# Side-chain swaps in a nanobody against L-rhamnose mutarotase

The target was L-rhamnose mutarotase from Actinomycetes.

Target sequence: MHPDVDEFEFTTRLAAGRERAYEECHRAVPRDLDASMRDAGVLAWAIFRNGTVLTHRVVARDAEAMRAALDADPVNRRWQEEVAPFLDDGARPAPEPHERHEPHEPGALIWDLSWPVR

Starting nanobody, numbered sequentially along its chain: QVQLQESGGGLVQAGGSLRLSCAASGSIESFLKLGWYRQAPGKLRELVAAITYSGITAYADSVKGRFTISRDNAKNTVYLQMNSLKAEDTAVYYCNARINLYWGGDSYWGQGTQVTVSS

The predicted pose of the binder on its target:
Amino acid sequence: MHPDVDEFEFTTRLAAGRERAYEECHRAVPRDLDASMRDAGVLAWAIFRNGTVLTHRVVARDAEAMRAALDADPVNRRWQEEVAPFLDDGARPAPEPHERHEPHEPGALIWDLSWPVR
Amino acid sequence: QVQLQESGGGLVQAGGSLRLSCAASGSIESFLKLGWYRQAPGKLRELVAAITYSGITAYADSVKGRFTISRDNAKNTVYLQMNSLKAEDTAVYYCNARINLYWGGDSYWGQGTQVTVSS
């Protein structure tokens, strides 16, 4: 039982062929990003990769407050700009209302908030 | 919620120029990435040009040197200047915006504007 925390999951998708570069980028995240995440109330964040699908598992003190803090944080915004080229750039057609959500296995752990920083 | 509206499409002769505009219903200054994509009949939608939050641009190889993306945050508008147009540039052009990578909704797309290049 983990009282007074929010746990949630979401997925992102890598552009094909960018898997290695994405993992390299996350081998040791910047020290200021690590501090920003912890200041925003992130208690744990893990990223798993299965093919091009990335599963993010997050534990936060308060998910709504965390999202607001990270959205306003210039360090996080710069980081997302650096990561964006590795992600699917929208080559897919716009989602249709009937498109199915696929069940997935999260795959291998490729990054965790407890890992070293640079 | 952001709405995007493209304009400036039309019929143009090969070698000509055209400028597309994409007006946003709200501020675009803080968007992570703004871009132009195109889709010709029977083909997948492809990236044409993108401009990031810090002003870094990227272009498809097929348009590099001929197309220029820019933005005007005061007008909440992103532009695509298309020069030296070729028949292969014929497509519906879509404006796209992403606020962040993780939450805050899906990517936003415009309705599209037709560009037709005749010889």
């Amino acid at each position: 039982m983990h009282p007074d925390v929010d746990e949630f999951e979401f997925t992102t998708r890598l552009a094909a062929g960018r898997e290695r570069a994405y993992e390299e980028c996350h081998r040791a995240v910047p020290r200021d990003l690590d501090a920003s995440m912890r200041d925003a109330g992130v208690l744990a964040w893990a990223i798993f990769r299965n093919g091009t699908v990335l599963t993010h598992r997050v534990v936060a003190r308060d998910a709504e407050a965390m999202r607001a803090a990270l959205d306003a944080d210039p360090v996080n915004r710069r980081w997302q700009e650096e990561v964006a080229p590795f992600l699917d750039d929208g080559a897919r057609p716009a989602p249709e209302p009937h498109e199915r959500h696929e069940p997935h296995e999260p795959g291998a752990l490729i990054w965790d908030l407890s890992w070293p920083v640079r | 919620q952001v709405q995007l509206q493209e304009s400036g499409g039309g019929l143009v002769q090969a070698g000509g120029s055209l400028r597309l505009s994409c007006a946003a219903s709200g501020s675009i200054e803080s968007f992570l990435k703004l871009g132009w994509y195109r889709q010709a009949p029977g083909k997948l939608r492809e990236l044409v040009a993108a401009i990031t939050y810090s002003g870094i641009t990227a272009y498809a190889d097929s348009v590099k040197g001929r197309f220029t993306i820019s933005r005007d945050n005061a007008k909440n508008t992103v532009y695509l200047q298309m020069n030296s147009l070729k028949a292969e540039d014929t497509a519906v052009y879509y404006c796209n915006a992403r606020i962040n990578l993780y939450w805050g909704g899906d990517s936003y797309w415009g309705q599209g504007t037709q560009v037709t290049v005749s010889s």

No binding was measured here; every structure and outcome was a computed prediction.

## Round 1: Binder positions 52 and 54

The starting nanobody was the first template, the design to beat. Its CDR2 loop received valine in place of Thr52 and asparagine in place of Ser54. Both original residues hydrogen-bonded to the target's Glu81.

The variant was predicted to be a worse binder than the template and was dropped. It could not be placed reliably on the target. Removing hydroxyl groups suited to a carboxylate may have loosened the loop's hold.

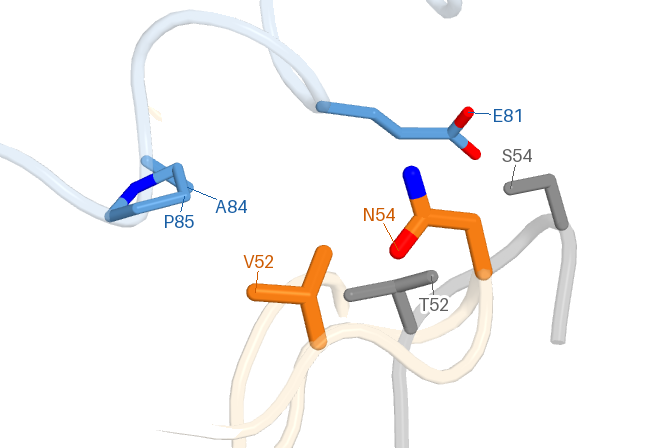
Valine in place of Thr52 and asparagine in place of Ser54, with old side chains gray, new ones orange, and target residues Glu81, Ala84 and Pro85 blue. In every panel, a dashed line is a polar contact in that particular model; the description keeps to bonds found in a majority of the models.

## Round 2: Binder position 54

Asparagine in place of Ser54 was tried alone. The serine hydrogen-bonded to the target's Glu81 through both backbone and side chain.

Benchmarked against the template, the variant ranked lower for predicted binding. No trustworthy complex emerged, but the longer amide perhaps failed to fit the geometry that serine enjoyed in this version of the loop.

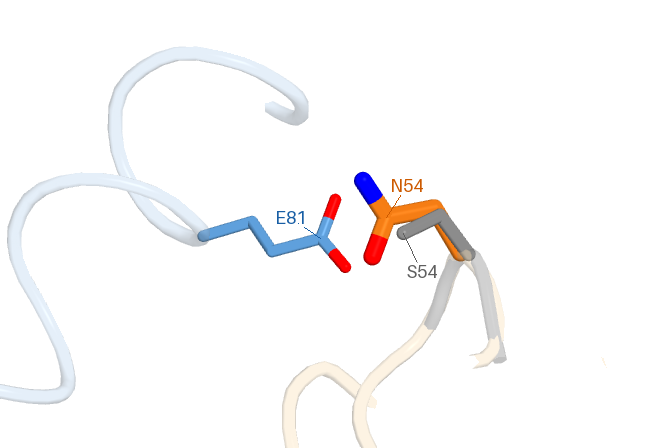
Asparagine in place of Ser54, overlaid on the earlier design's pose, with target Glu81.

## Round 3: Binder positions 32 and 101

This round put arginine in place of Leu32 in CDR1 and phenylalanine in place of Leu101 in CDR3. Leu32 rested against the target's Gln80 and Glu81. Leu101 lay against the target's Gln80, Val83, Ala84 and Leu87, with a backbone hydrogen bond to Gln80.

Under these swaps, the modelled interface became weaker, and the template stayed. The binding geometry was uncertain. Either larger side chain could have crowded the target helix around Gln80.

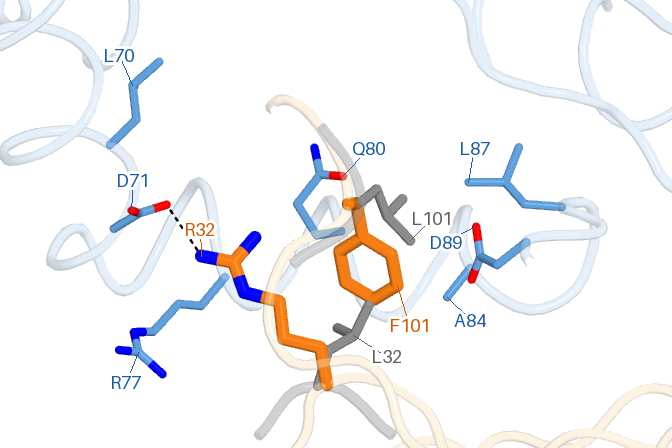
Arginine in place of Leu32 and phenylalanine in place of Leu101, with target residues including Arg77, Gln80, Ala84 and Leu87.

## Round 4: Binder positions 54 and 55

Asparagine in place of Ser54 was paired with glutamate in place of Gly55. The serine hydrogen-bonded to the target's Glu81, which the glycine only grazed.

With this pair, the binder was predicted to grip the target worse, and it was set aside without a dependable structure. Repulsion between glutamates was plausible, although the asparagine alone had already been unfavorable.

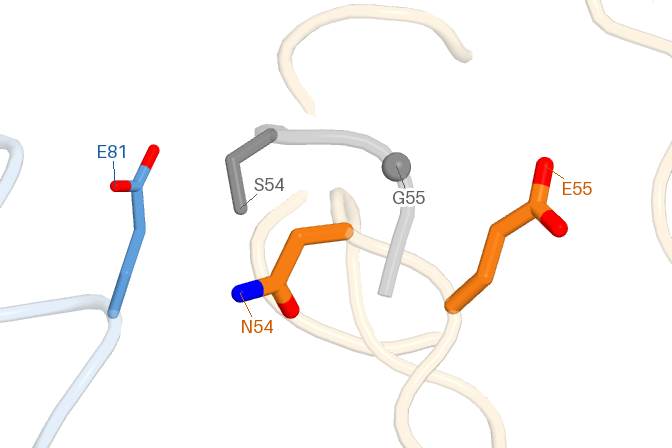
Asparagine in place of Ser54 and glutamate in place of Gly55, with target Glu81.

## Round 5: Binder positions 52 and 53

CDR2 received valine in place of Thr52 and serine in place of Tyr53. The threonine touched and hydrogen-bonded to the target's Glu81, while the tyrosine leaned on the target's Arg77.

Modelling suggested that the binder gained affinity, and it became the template. Val52 nestled against the target's Glu81, Ala84 and Pro85, and Ser53 hydrogen-bonded to the target's Arg77 and Glu81. The binder's Ser54 now touched Glu81 without bonding to it. Ser53 seemed to have taken over the polar role, perhaps explaining why valine was acceptable here, unlike in round 1. Neither swap was tested alone.

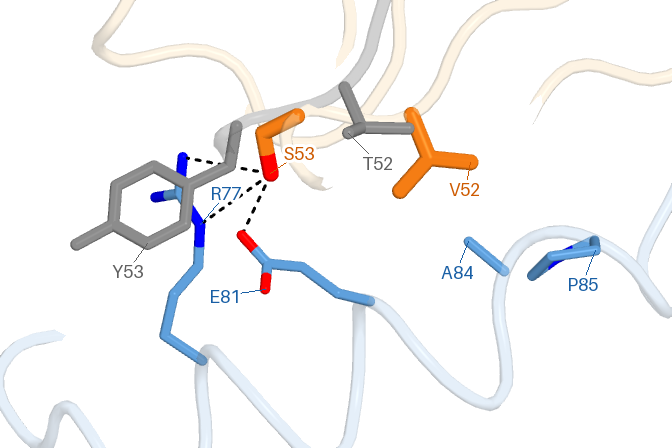
Valine in place of Thr52 and serine in place of Tyr53, with target Arg77, Glu81, Ala84 and Pro85.

## Round 6: Binder position 54

The new template received asparagine in place of Ser54, which lay against the target's Glu81.

The swap appeared beneficial to predicted binding and was carried forward. Asn54 also lay against Glu81, while the binder's Trp103 lost contact with the target's Trp45 and Leu70, so the contacts did not explain the gain. The contrast with round 2 suggested that replacing serine became affordable once it had no hydrogen bonds to the target left to lose.

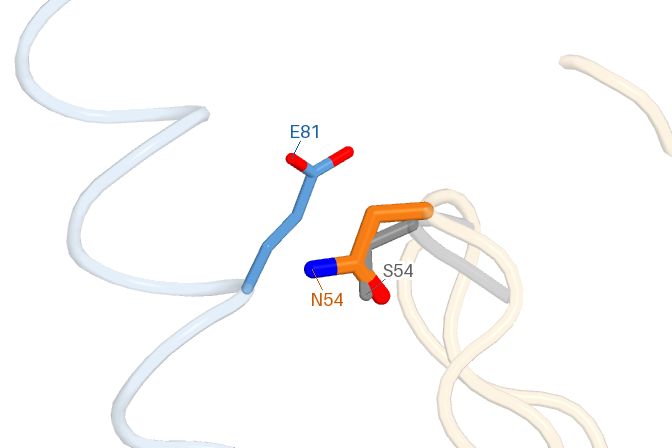
Asparagine in place of Ser54, with target Glu81.

## Round 7: Binder position 101

Phenylalanine in place of Leu101 was tried alone. The leucine sat among the target's Gln80, Val83, Ala84 and Leu87.

The variant was computed to be a worse binder than the template, so leucine stayed. Phe101 kept the backbone hydrogen bond to the target's Gln80 and touched its Ala84, Leu87 and Asp89, but lost close packing with Gln80 and Val83. The rigid ring probably fitted poorly against the helix.

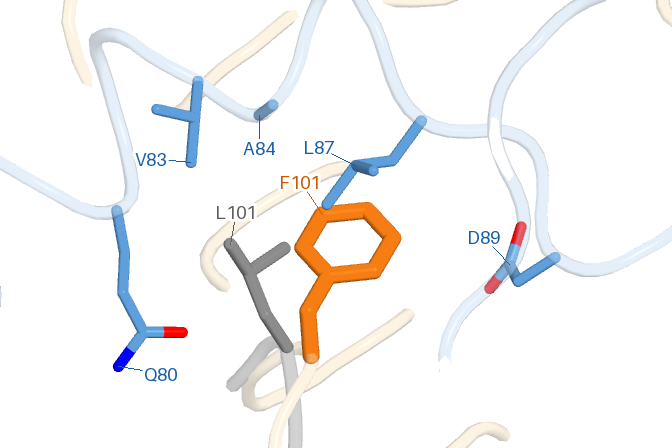
Phenylalanine in place of Leu101, with target Gln80, Val83, Ala84, Leu87 and Asp89.

## Round 8: Binder positions 58 and 99

This round put valine in place of Ala58 in CDR2 and leucine in place of Ile99 in CDR3. The alanine had no lasting target contact, and the isoleucine only brushed the target's Arg77.

Benchmarked against the template, the variant ranked far higher for predicted binding and replaced it. Val58 reached the target's Pro85, Leu99 still only brushed Arg77, and the binder's Leu32 gained contact with that arginine. Better nonpolar coverage of the proline was a plausible reason, though Leu99 might also have adjusted the loops, and their contributions were not separated.

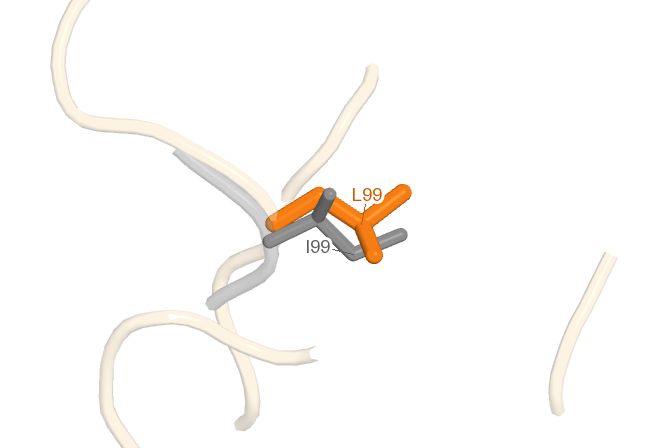
Leucine in place of Ile99, with no target residue near enough to be drawn.

## Round 9: Binder positions 54 and 102

The swaps were lysine in place of Asn54, which touched the target's Glu81, and histidine in place of Tyr102, a CDR3 residue lying against the target's Phe10, Trp45 and His56.

Under these swaps, the predicted interface became much weaker, and neither was kept. Lys54 touched Glu81 without forming a salt bridge. His102 met the target's Trp45 and Leu70 and hydrogen-bonded to its Gln80. Among other shifts, the binder's Val52 left target Pro85, and the binder's Lys33 lost its hydrogen bond to the backbone of target Ala84. These losses may have outweighed the new contacts, with either swap potentially responsible.

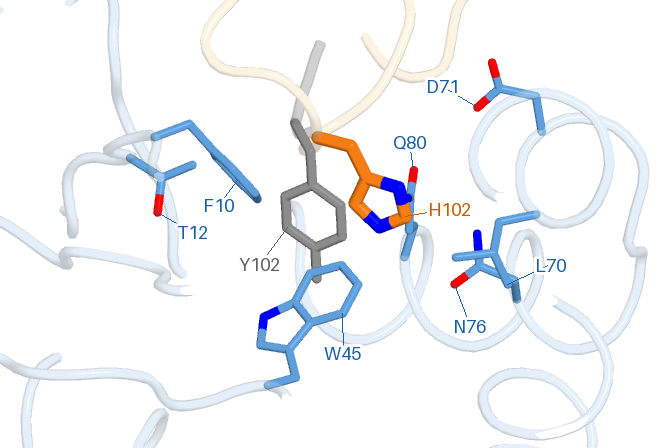
Histidine in place of Tyr102, with target residues including Phe10, Trp45, Leu70 and Gln80.

## Round 10: Binder position 54

Next came leucine in place of Asn54, beside the target's Glu81.

With leucine, the binder was expected to grip the target far worse, so asparagine remained. No convincing bound arrangement was found. Since the two side chains are similar in size, the likely problem was a purely nonpolar group beside a carboxylate.

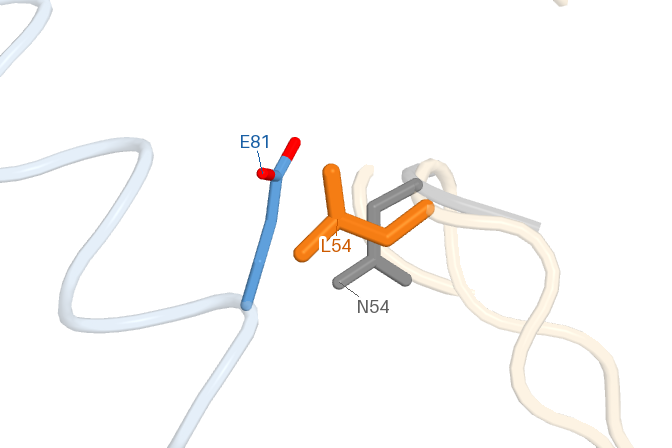
Leucine in place of Asn54, with target Glu81.

## Round 11: Binder position 102

This round put serine in place of Tyr102, whose ring met Phe10, Trp45 and His56 on the target's strands.

Modelling suggested that the binder roughly retained its affinity, and the template was unchanged. Ser102 touched the target's Arg67 and hydrogen-bonded to its Asp71. The binder's Trp103 gave up its own bond to Asp71, but gained contact with target Phe8 and a backbone hydrogen bond to Arg67. This rearrangement apparently compensated for the missing ring.

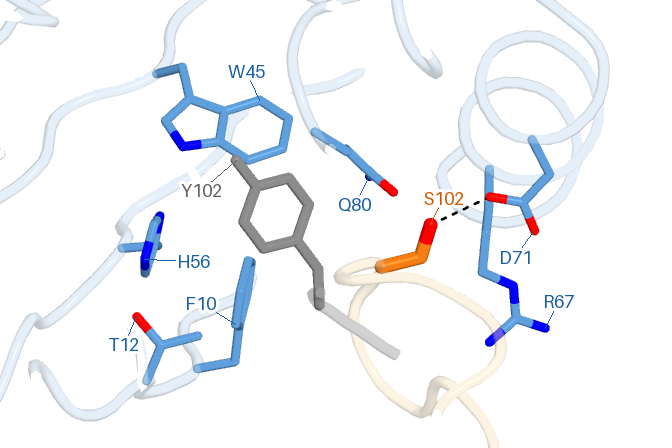
Serine in place of Tyr102, with target residues including Phe10, Trp45, His56, Arg67 and Asp71.

## Round 12: Binder positions 32 and 101

The binder received phenylalanine in place of Leu32 and tyrosine in place of Leu101. The first leucine covered the target's Arg77, Gln80 and Glu81, and the second its Gln80, Val83, Ala84 and Leu87.

The pair appeared highly detrimental to predicted binding and was discarded. Phe32 shifted from target Arg77 toward Ala84. Tyr101 left the nonpolar patch and hydrogen-bonded to Arg77, which lost its bonds to the backbone of the binder's Ser30 and Phe31. Together, the rings probably disrupted CDR1's hold on the helix.

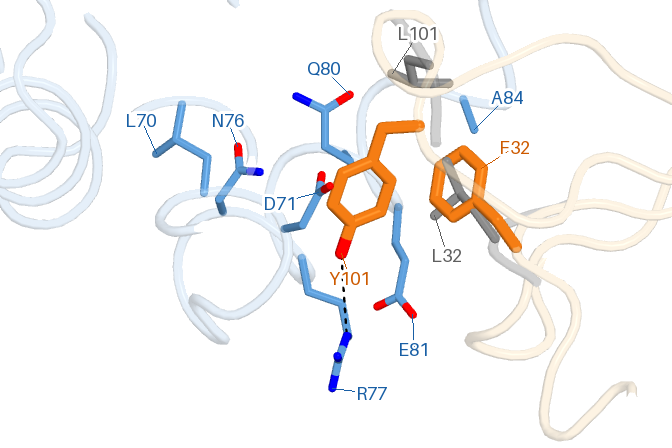
Phenylalanine in place of Leu32 and tyrosine in place of Leu101, with target residues including Arg77, Gln80, Glu81 and Ala84.

## Round 13: Binder positions 32 and 98

Phenylalanine in place of Leu32 was combined with asparagine in place of Arg98 in CDR3. The leucine lay across the target's Arg77, Gln80 and Glu81, while the arginine scarcely reached its Asp89.

The variant was predicted to be a much worse binder than the template and was dropped. Phe32 kept leucine's partners and added target Ala84, while Asn98 made no persistent contact. The binder's Phe31 and Lys33 lost hydrogen bonds to target Arg77 and Ala84, respectively, and its Tyr37 left target Ala91. The ring may have displaced its neighbors, though removing the arginine could also have mattered.

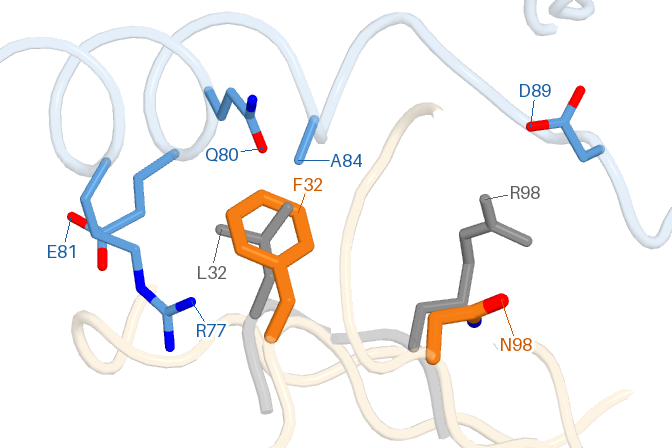
Phenylalanine in place of Leu32 and asparagine in place of Arg98, with target Arg77, Gln80, Glu81, Ala84 and Asp89.

## Round 14: Binder positions 53 and 103

The swaps were tyrosine in place of Ser53 and tyrosine in place of Trp103. The serine hydrogen-bonded to the target's Arg77 and Glu81. The CDR3 tryptophan rested on the target's Phe10, Met66 and Arg67 and hydrogen-bonded to its Asp71.

Against the template, the variant ranked far lower for computed binding and was not kept. Its placement was unresolved. Losing serine's hydrogen bonds, tryptophan's broad ring, or both could have been responsible.

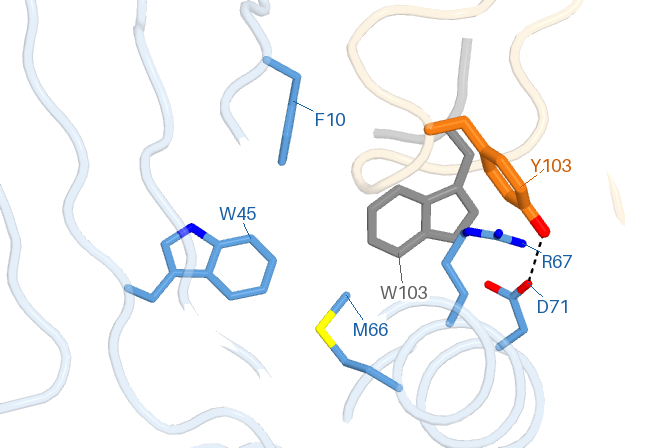
Tyrosine in place of Trp103, with target Phe10, Trp45, Met66, Arg67 and Asp71.

## Round 15: Binder positions 99 and 100

CDR3 received phenylalanine in place of Leu99, which skimmed the target's Arg77, and glycine in place of Asn100, which lightly touched the target's Asp71 and Gln80.

Under these swaps, the modelled interface became neither appreciably stronger nor weaker, so the template stood. Phe99 still skimmed Arg77, and Gly100 grazed Gln80. Both side chains probably contributed little directly to the interface.

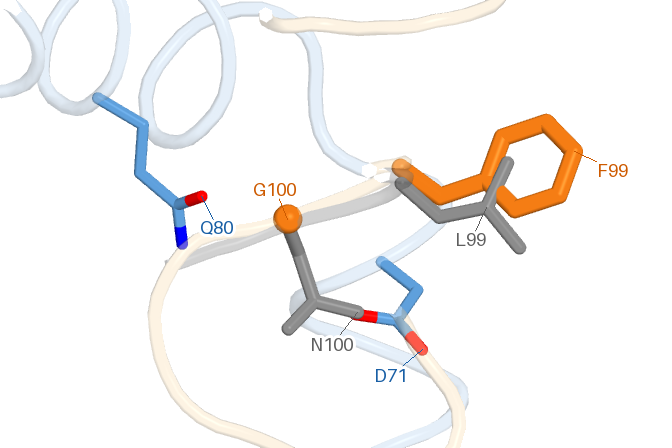
Phenylalanine in place of Leu99 and glycine in place of Asn100, with target Asp71 and Gln80.

## Round 16: Binder positions 31 and 101

This round put tyrosine in place of Phe31, whose backbone bonded to the target's Arg77, and glycine in place of Leu101, which contacted the target's Gln80, Val83, Ala84 and Leu87.

With these swaps, the binder was predicted to grip the target about the same, and the template was retained. Tyr31 preserved the backbone bond, while Gly101 made only glancing contact. Although some other contacts lapsed, the binder's Lys33 gained a salt bridge to target Asp89, and its Tyr37 hydrogen-bonded to that aspartate's backbone. These gains may have offset the missing leucine.

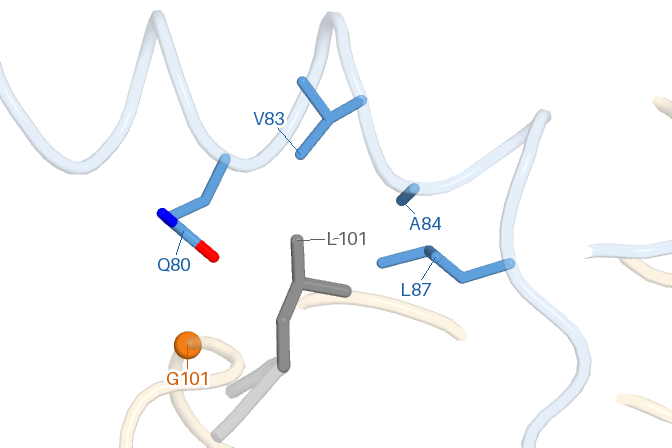
Glycine in place of Leu101, with target Gln80, Val83, Ala84 and Leu87.

## Round 17: Binder position 32

The binder received lysine in place of Leu32, which lay across the target's Arg77, Gln80 and Glu81.

Modelling suggested a large loss of affinity, and the swap was rejected. No reliable complex was available to inspect. Leucine probably suited the carbon stretches of these polar side chains, whereas lysine may have brought a positive charge too near Arg77.

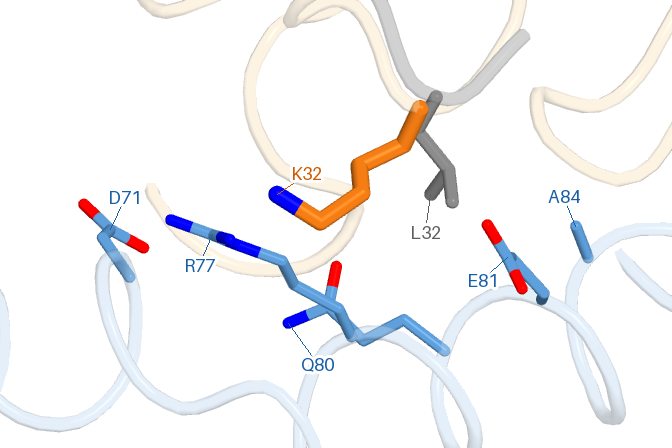
Lysine in place of Leu32, with target Asp71, Arg77, Gln80, Glu81 and Ala84.

## The resulting design

The best design was the template established in round 8, predicted to bind far better than the start. It carried Val52, Ser53, Asn54, Val58 and Leu99.

Final sequence: QVQLQESGGGLVQAGGSLRLSCAASGSIESFLKLGWYRQAPGKLRELVAAIVSNGITVYADSVKGRFTISRDNAKNTVYLQMNSLKAEDTAVYYCNARLNLYWGGDSYWGQGTQVTVSS

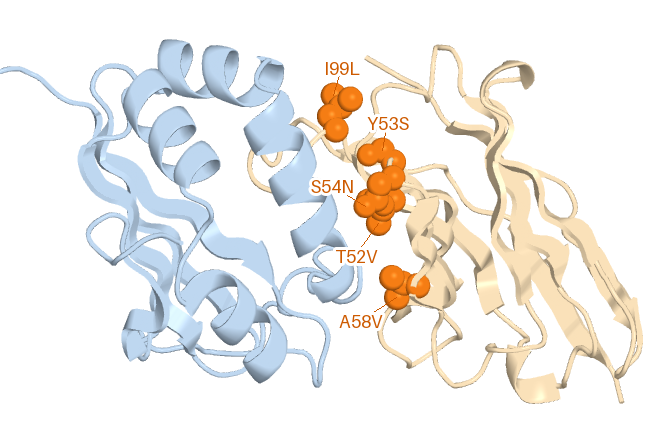
The whole final complex, with the target pale blue, the binder pale orange, and side chains that differ from the start as orange spheres.

## What the predictions favored

The predictions favored a close fit along the target's helical stretch from Arg77 to Pro85. In the binder's CDR2, this meant compact nonpolar valines at 52 and 58 against the proline, and serine at 53 bonding to target Arg77 and Glu81, although each arrived with a second swap. Position 54 preferred a neutral polar residue: serine in the original loop, and asparagine once 52 and 53 had changed.

In CDR1, the favored arrangement had leucine at 32, backbone bonds from 30 and 31 to target Arg77, and Lys33 bonding to the backbone of target Ala84 and Leu87. In CDR3, Trp103 supplied a broad ring against target Phe10, Met66 and Arg67 and a hydrogen bond to Asp71, though it was never replaced alone. The binder's Leu101 and Tyr102 added packing, but smaller residues were tolerated when other contacts formed. Its framework residues Tyr37, Leu44, Arg45 and Trp109 met the target loop from Asp88 to Pro93 and went untested.

The predictions argued against leucine at binder position 54, aromatic rings at 101 and lysine at 32. Arginine or phenylalanine at 32 and lysine at 54 also appeared only in poorer designs, but always beside another swap.